Q: What is the target, and where does the binder sit?

A: It is a DUF35 domain-containing protein from Erysipelotrichaceae. The binder, an antibody Fv, sits across a site formed mostly by loops and strands. Every effect on binding described here is a prediction from computed structures, and nothing is measured.

Q: Here are the sequences, numbered sequentially along each chain rather than by an antibody scheme.

Target: MKRYTKNNHPVQKCHATVIGTSEQSYTPVPGYEPSRPLYEIQFETPDGPISFEVSRFAFPLLESGMKGELVWQGPDIISFEPWIQ

Starting design: VH: QVQLVQSGAEVKKPGSSVKVSCKASGGRFIYYFDHWVRQAPGQGLEWIGRIAPINGGTNYNQKFKGRATITADKSTSTAYMELSSLRSEDTAVYYCARMNVINESHSIYWGQGTLVTVSS VL: QIQLTQSPSSLSASVGDRVTITCSASSSVSFLYWYQQKPGKAPKAWIYYGSNLYSGVPSRFSGSGSGTDYTLTISSLQPEDFATYYCQQSDSIPYTFGGGTKVEIK

The predicted pose of the binder on its target:
């Protein structure tokens, strides 16, 4: 659980490219059964790679090579608006 | 915050069609689903289908496939649900719900509902 | 299709009571939601993924469970909690709702 509100982190944005996608299951608490997959998208940015968890619904819509404007706040992705370069 | 405003109540005859609209304002999402859910008087909720406006992809409850058509106009941020071959058992409040699907903490916003009454 | 069975269908309770509502799925689900609905209004998103409260939901609400058995608990019922609660799964299409649990004034 996040300890901060979104207001504790500035909204940031940059041009980014999707460079990796991954799906995995894990148990965040030892001794519990995995309950759902983790879907993650890695973006290349001017400041290097950064990754965000996305929903299982967004995951198939984000493919390697897509370029666009990435917006995030702290650990949370807010949006990724793809464009055609 | 996103606000969803639906079209007004309709009274329809059996065999006809109805098209309900749902216009979003406030926030702007490109990764979202617009769902349609109905609730017959005094009864529970029933999922009709959804659309992903980014690519136009739809999924329907098989119960309504062939009668329900869900569409979207991204330029006006409006979703539509058309139900054909109406019957009295289609009398219900029809809701649209927009789900932001970019991250795990889904935001879900509901329209006010549209009463559709099907009667002879 | 995944059927969700809520129990009880209705209950009467007094302010301050502990209330427990169950949702049983016909097969294992990972993406279980709860909604609160008051008469004449649209449902409100209440709990996502079985146990996570949406913003603004009072801490007296909790969700637990996994697989086929989920519960929603109200630790000390308040006047504004009298409503119908629905569970909903989004693991497979068609997405389905439970039949609802109406929480009424005793």
């Amino acid at each position: 659980m996040k300890r901060y509100t979104k207001n504790n982190h500035p909204v940031q944005k940059c041009h980014a490219t999707v460079i990796g996608t991954s799906e995995q299951s894990y148990t965040p608490v030892p001794g519990y059964e995995p309950s759902r997959p983790l879907y993650e998208i890695q973006f290349e940015t001017p400041d290097g790679p950064i990754s965000f968890e996305v929903s299982r619904f967004a995951f198939p819509l984000l493919e390697s090579g897509m370029k666009g404007e990435l917006v995030w706040q702290g650990p949370d992705i807010i949006s990724f608006e793809p464009w055609i370069q | 915050q996103v606000q969803l405003v639906q079209s007004g109540a309709e009274v329809k005859k059996p065999g006809s069609s109805v098209k309900v609209s749902c216009k979003a304002s406030g926030g702007r999402f490109i990764y979202y689903f617009d769902h349609w859910v109905r609730q017959a008087p005094g009864q529970g909720l029933e999922w009709i289908g959804r659309i992903a406006p980014i690519n136009g992809g739809t999924n329907y409850n098989q119960k309504f496939k062939g009668r329900a058509t869900i569409t979207a106009d991204k330029s006006t941020s409006t979703a539509y649900m058309e139900l054909s071959s109406l019957r009295s058992e289609d009398t219900a409040v029809y809701y649209c719900a927009r789900m932001n699907v970019i991250n795990e903490s889904h935001s879900i916003y509901w329209g006010q509902g549209t009463l559709v009454t099907v009667s002879s | 299709q995944i059927q969700l069975t809520q129990s009880p269908s209705s209950l009467s309770a007094s302010v301050g009571d502990r209330v427990t509502i169950t949702c049983s799925a016909s097969s294992s689900v990972s993406f279980l939601y709860w909604y609160q609905q008051k008469p004449g209004k649209a449902p409100k998103a209440w709990i996502y993924y079985g146990s996570n409260l949406y913003s603004g939901v009072p801490s007296r609400f909790s969700g637990s469970g996994s697989g086929t058995d989920y519960t929603l608990t109200i630790s000390s019922l308040q006047p504004e909690d009298f409503a119908t609660y629905y569970c909903q799964q989004s693991d497979s299409i068609p997405y389905t709702f439970g039949g609802g649990t109406k929480v009424e004034i005793k």

What does light-chain F31Y do?

A: Predicted affinity is much higher, and this becomes the working design. The ring still rests against target R36 and R56, though it leaves P37. Meanwhile, heavy-chain E104 escapes the like charge of target E53 and forms a salt bridge with R56. The added hydroxyl has no evident partner, so the benefit may come through that rearrangement.

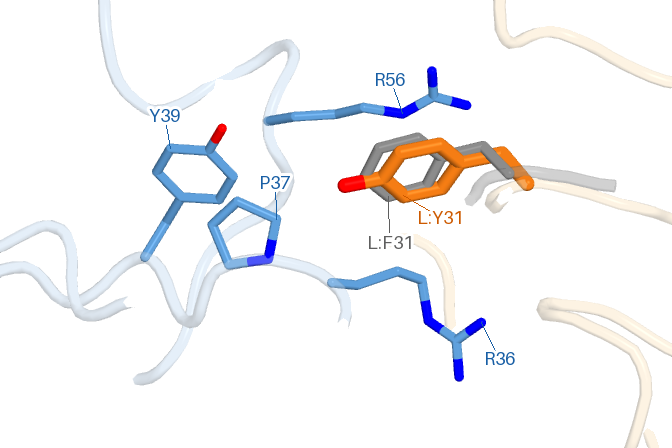
Light-chain F31Y is shown near target R36, P37 and R56, with the old side chain gray, the new one orange and the target blue. Here and below, any dashes link polar atoms that lie close in one sampled model; the discussion ignores those that don't recur across predictions.

Q: What about light-chain Y31Q?

A: It comes out far behind in the prediction. Glutamine hydrogen-bonds to target R56 but loses R36, and heavy-chain E104 gives up its salt bridge and returns beside target E53. A ring spanning both arginines seems more useful than the new bond, so tyrosine stays.

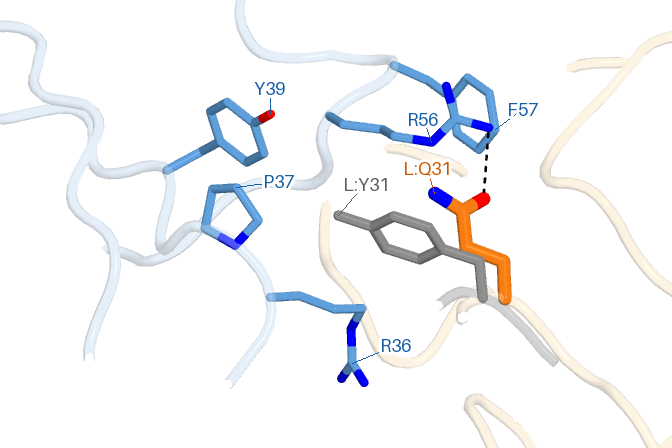
Light-chain Y31Q is shown with target R36, R56 and F57.

Q: How does heavy-chain Y31T+I102F+H106Y fare?

A: This is expected to be a stronger binder, and all three swaps enter the working design. Heavy-chain F102 keeps the backbone bond to target S55, while its larger side chain trades I77 for A58, S79 and F80. Heavy-chain Y106 retains a bond to the target's I77 backbone and adds contact with K6 and I78. Heavy-chain T31 surrenders tyrosine's hold on target L61, L62 and F80. The new rings may outweigh that loss, but no swap is isolated.

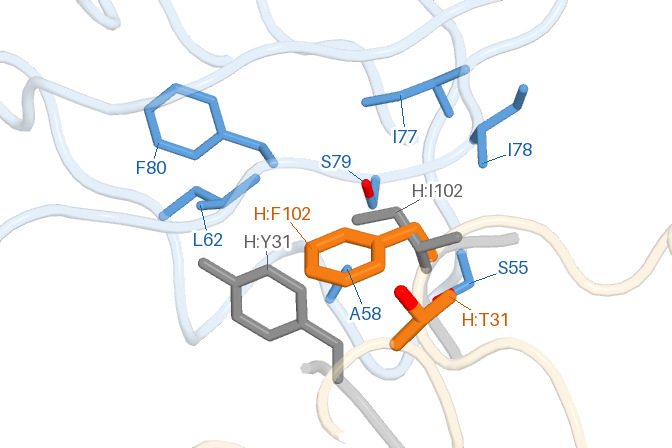
Heavy-chain Y31T+I102F is shown with target S55, A58, S79 and F80.

Q: And light-chain S28R+Y49D?

A: The predicted effect is negative, so neither is kept. Light-chain D49 adds a salt bridge to target R36, where tyrosine simply leans against it, and light-chain position 28 has no lasting contact either way. Losing the ring may cost more than the charge pair returns, although the new arginine could also be responsible.

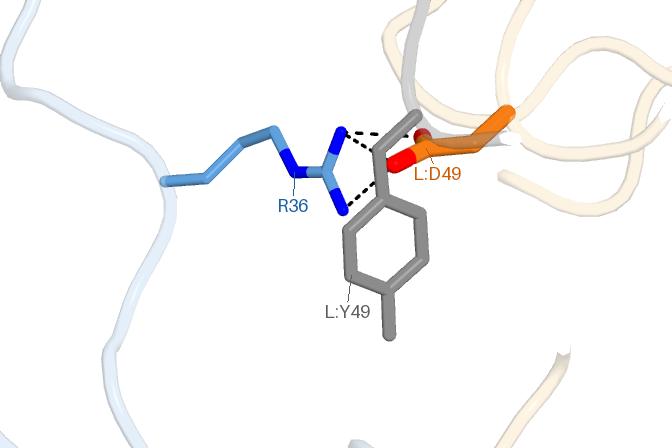
Light-chain Y49D is shown beside target R36.

Q: What happens with heavy-chain N100L+V101T plus light-chain Y31E?

A: By the model, it is far less likely to bind and is set aside. Light-chain E31 pairs with target R36 and R56, and heavy-chain T101 gains contact with target F57 and A58. However, the pose shifts, heavy-chain L100 lacks asparagine's bond to the target's I78 backbone, and heavy-chain E104 loses its salt bridge. The two glutamates may compete for target R56.

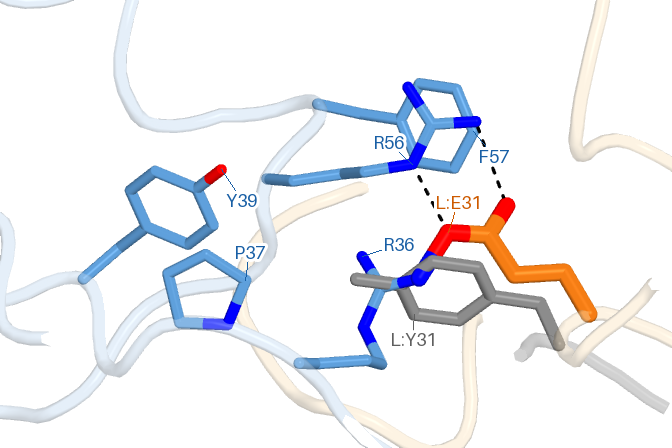
Light-chain Y31E is shown with target R36 and R56.

Q: How about heavy-chain R28N+I30V plus light-chain Y31W?

A: Predicted affinity is lower, so the working design stands. Heavy-chain N28 loses arginine's salt bridges to target E69 and E81, while heavy-chain V30 still meets target E81. Light-chain W31 covers target R36, P37 and R56, but light-chain S30 loses its packing against target R36. Tryptophan may crowd its neighbor, though the effects cannot be separated.

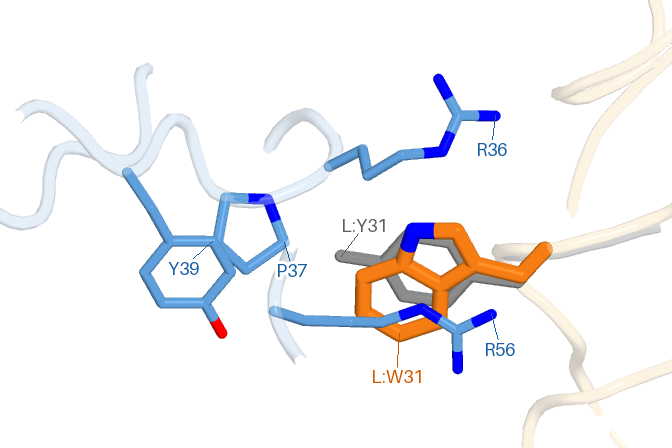
Light-chain Y31W is shown near target R36, P37 and R56.

Q: What comes of heavy-chain E104F+Y106M plus light-chain Y49W?

A: A much weaker binder is expected, and the swaps are dropped. Heavy-chain F104 cannot form the salt bridge to target R56, heavy-chain M106 lets go of target K6, I77 and I78, and light-chain W49 only grazes target R36. The pose shifts too, plausibly because several supports vanish together.

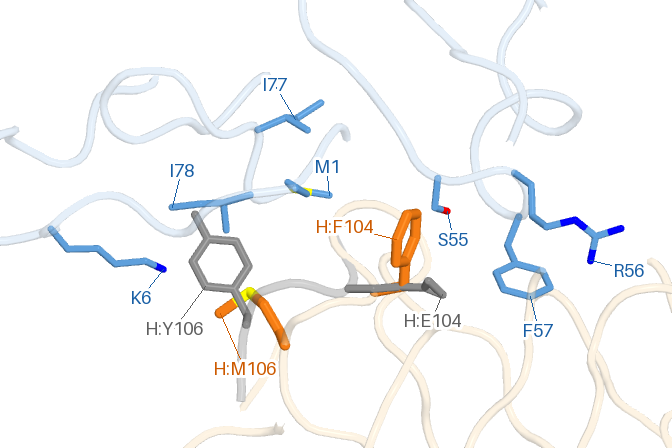
Heavy-chain E104F+Y106M is shown with target K6, S55, R56 and I78.

Q: What does heavy-chain N103V do alone?

A: It falls behind the working design in the prediction. Valine has no amide to hydrogen-bond with the target's I77 backbone, and the nearby bond from heavy-chain N100 to target I78 also disappears. Asparagine appears to fasten this loop to the target strand.

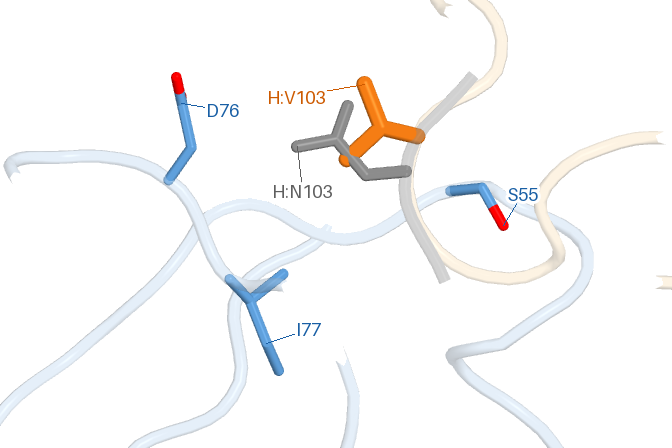
Heavy-chain N103V is shown near target S55, D76 and I77.

Q: And heavy-chain R28H plus light-chain Y49H?

A: Predicted affinity is about the same, and the working design is unchanged. Light-chain H49 keeps a ring against target R36. Heavy-chain H28 loses the links to target E69, S79 and E81, which suggests they contribute little, unless the other swap compensates.

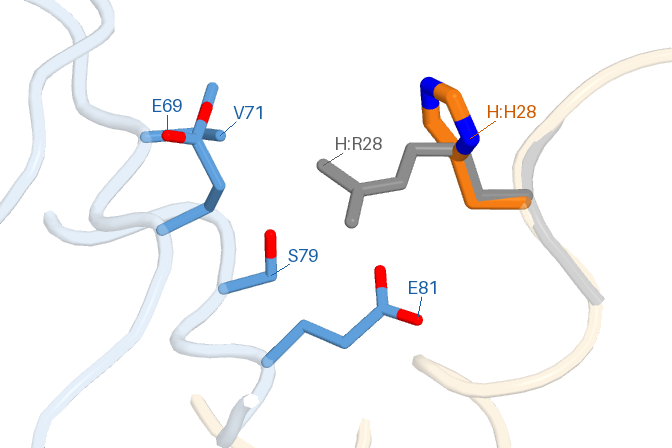
Heavy-chain R28H is shown with target E69, S79 and E81.

Q: What about heavy-chain R28P?

A: Here the predicted effect is negative, so arginine stays. Proline loses the same contacts as histidine, so that loss may not be the cause. Its rigid backbone might suit the loop poorly.

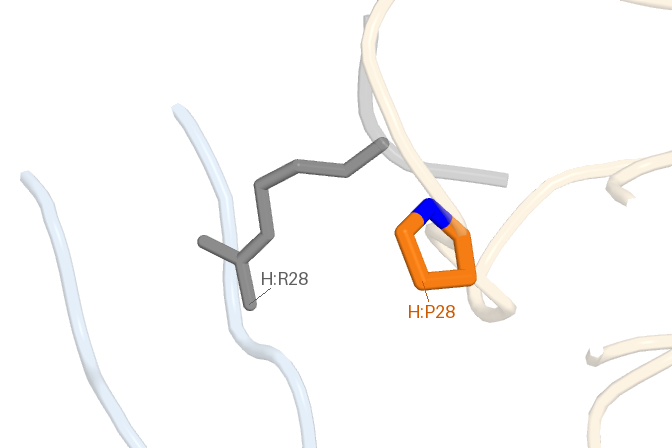
Heavy-chain R28P is shown with the old binder laid onto the new pose.

Q: How does the trial of heavy-chain I54L+M99Q+Y106E go?

A: It comes out roughly level in the prediction and is not adopted. Heavy-chain position 54 remains at the fringe near target L61, heavy-chain Q99 loosens methionine's contact with target F57, and heavy-chain E106 loses target K6, I77 and I78. The contacts do not explain why this costs so little.

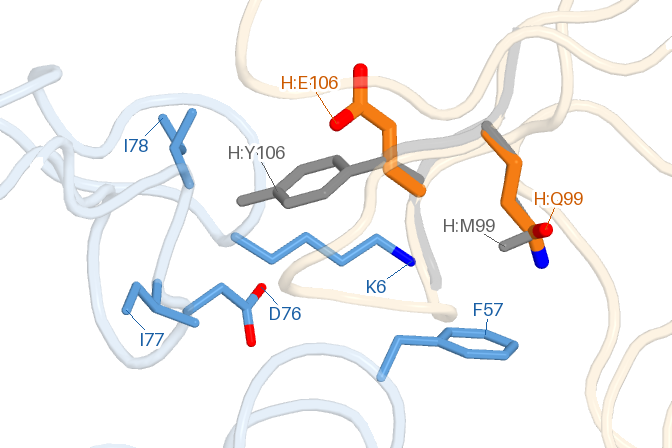
Heavy-chain M99Q+Y106E is shown with target K6, F57 and I78.

Q: What does heavy-chain N103S give?

A: The model makes it less likely to bind, so asparagine remains. Serine is polar but apparently too short to reach the target's I77 backbone, and it merely brushes target S55. Like valine, it forfeits the hydrogen bond.

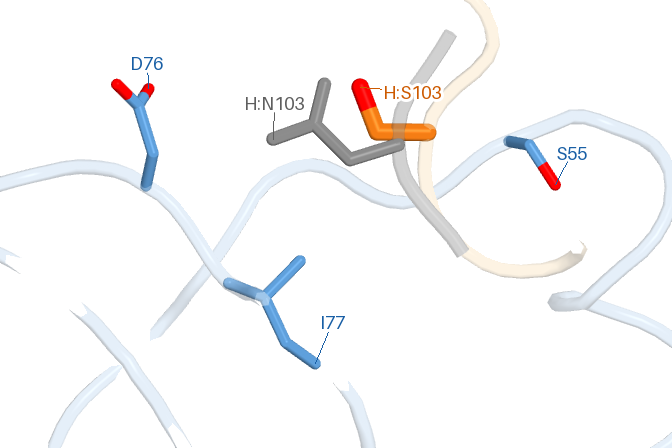
Heavy-chain N103S is shown near target S55, D76 and I77.

Q: And light-chain S28R+Y49V?

A: This pair is expected to be a weaker binder and is left out. Light-chain R28 now forms a salt bridge with target E33, and light-chain V49 still touches target R36. Valine may cover that arginine less well than a ring does, but both trials that remove the ring also carry light-chain S28R, so the cause stays open.

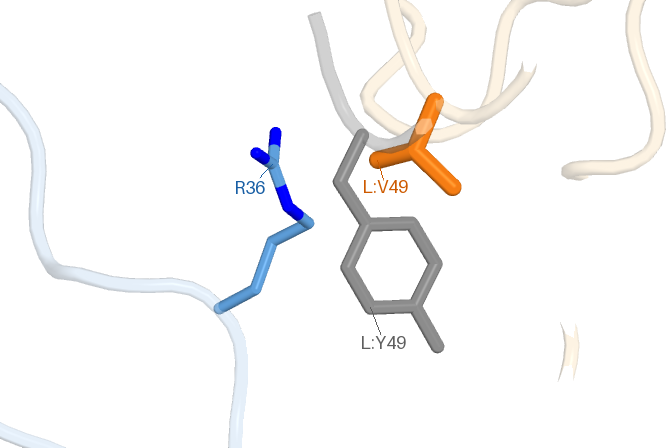
Light-chain Y49V is shown beside target R36.

Q: How does light-chain S30Y do?

A: Predicted affinity is lower, and serine is retained. Tyrosine still touches and hydrogen-bonds to target R36, but serine's backbone bond to it is gone, and heavy-chain M99 loses target F57. The extra bulk may disturb the fit.

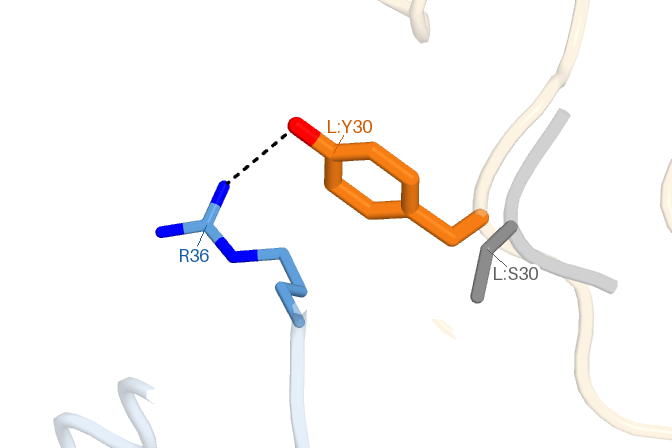
Light-chain S30Y is shown beside target R36.

Q: What about heavy-chain D34F+A52L?

A: It comes out ahead in the prediction and becomes the working design. Heavy-chain L52 just reaches target L61, which alanine does not, while heavy-chain position 34 has no stable target contact before or after. Heavy-chain V101 and F102 gain contact with target F57 and L62, respectively. The hydrophobic swaps may help indirectly by settling the binder's loops, though neither can be credited alone.

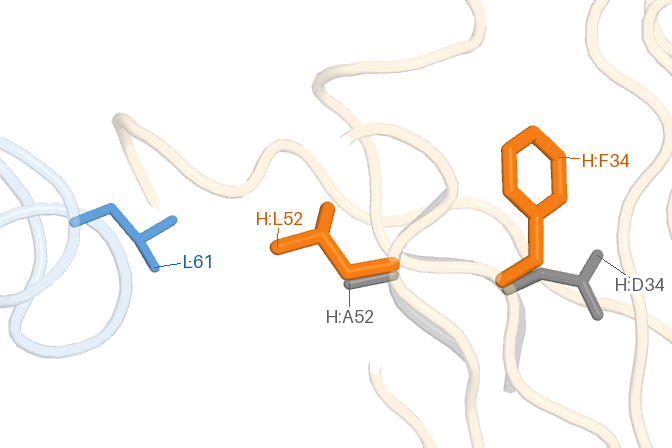
Heavy-chain D34F+A52L is shown with target L61.

Q: Which design ranks highest overall?

A: The one combining light-chain F31Y with heavy-chain Y31T+D34F+A52L+I102F+H106Y. Its predicted affinity is much higher than the starting design's.

Final design: VH: QVQLVQSGAEVKKPGSSVKVSCKASGGRFITYFFHWVRQAPGQGLEWIGRILPINGGTNYNQKFKGRATITADKSTSTAYMELSSLRSEDTAVYYCARMNVFNESYSIYWGQGTLVTVSS VL: QIQLTQSPSSLSASVGDRVTITCSASSSVSYLYWYQQKPGKAPKAWIYYGSNLYSGVPSRFSGSGSGTDYTLTISSLQPEDFATYYCQQSDSIPYTFGGGTKVEIK

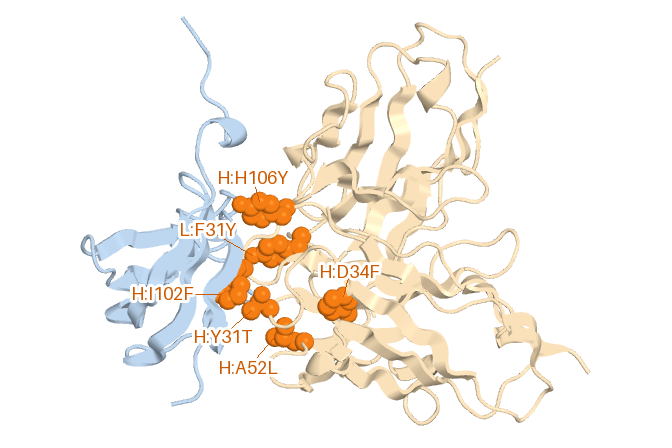
The final complex is shown with the target pale blue, the binder pale orange and side chains that differ from the start as orange spheres.

Q: So what does this target want from a binder?

A: Around target R36 and R56, the predictions most clearly favor tyrosine at light-chain 31. They also favor a small serine at light-chain 30 and, less certainly, a modest ring at light-chain 49 and glutamate at heavy-chain 104.

Along the target's I77 and I78 backbone, they favor asparagine at heavy-chain 103, and perhaps at heavy-chain 100. Phenylalanine at heavy-chain 102 suits the hydrophobic patch of target A58, L62 and F80, and hydrophobic residues at heavy-chain 34 and 52 may lend support, although this evidence comes from combined swaps.

The predictions argue against glutamine at light-chain 31, tyrosine at light-chain 30, proline at heavy-chain 28 and shorter side chains at heavy-chain 103. Nor is a new salt bridge enough: the variants that gain one while giving up a light-chain ring at target R36 all come out behind in the prediction.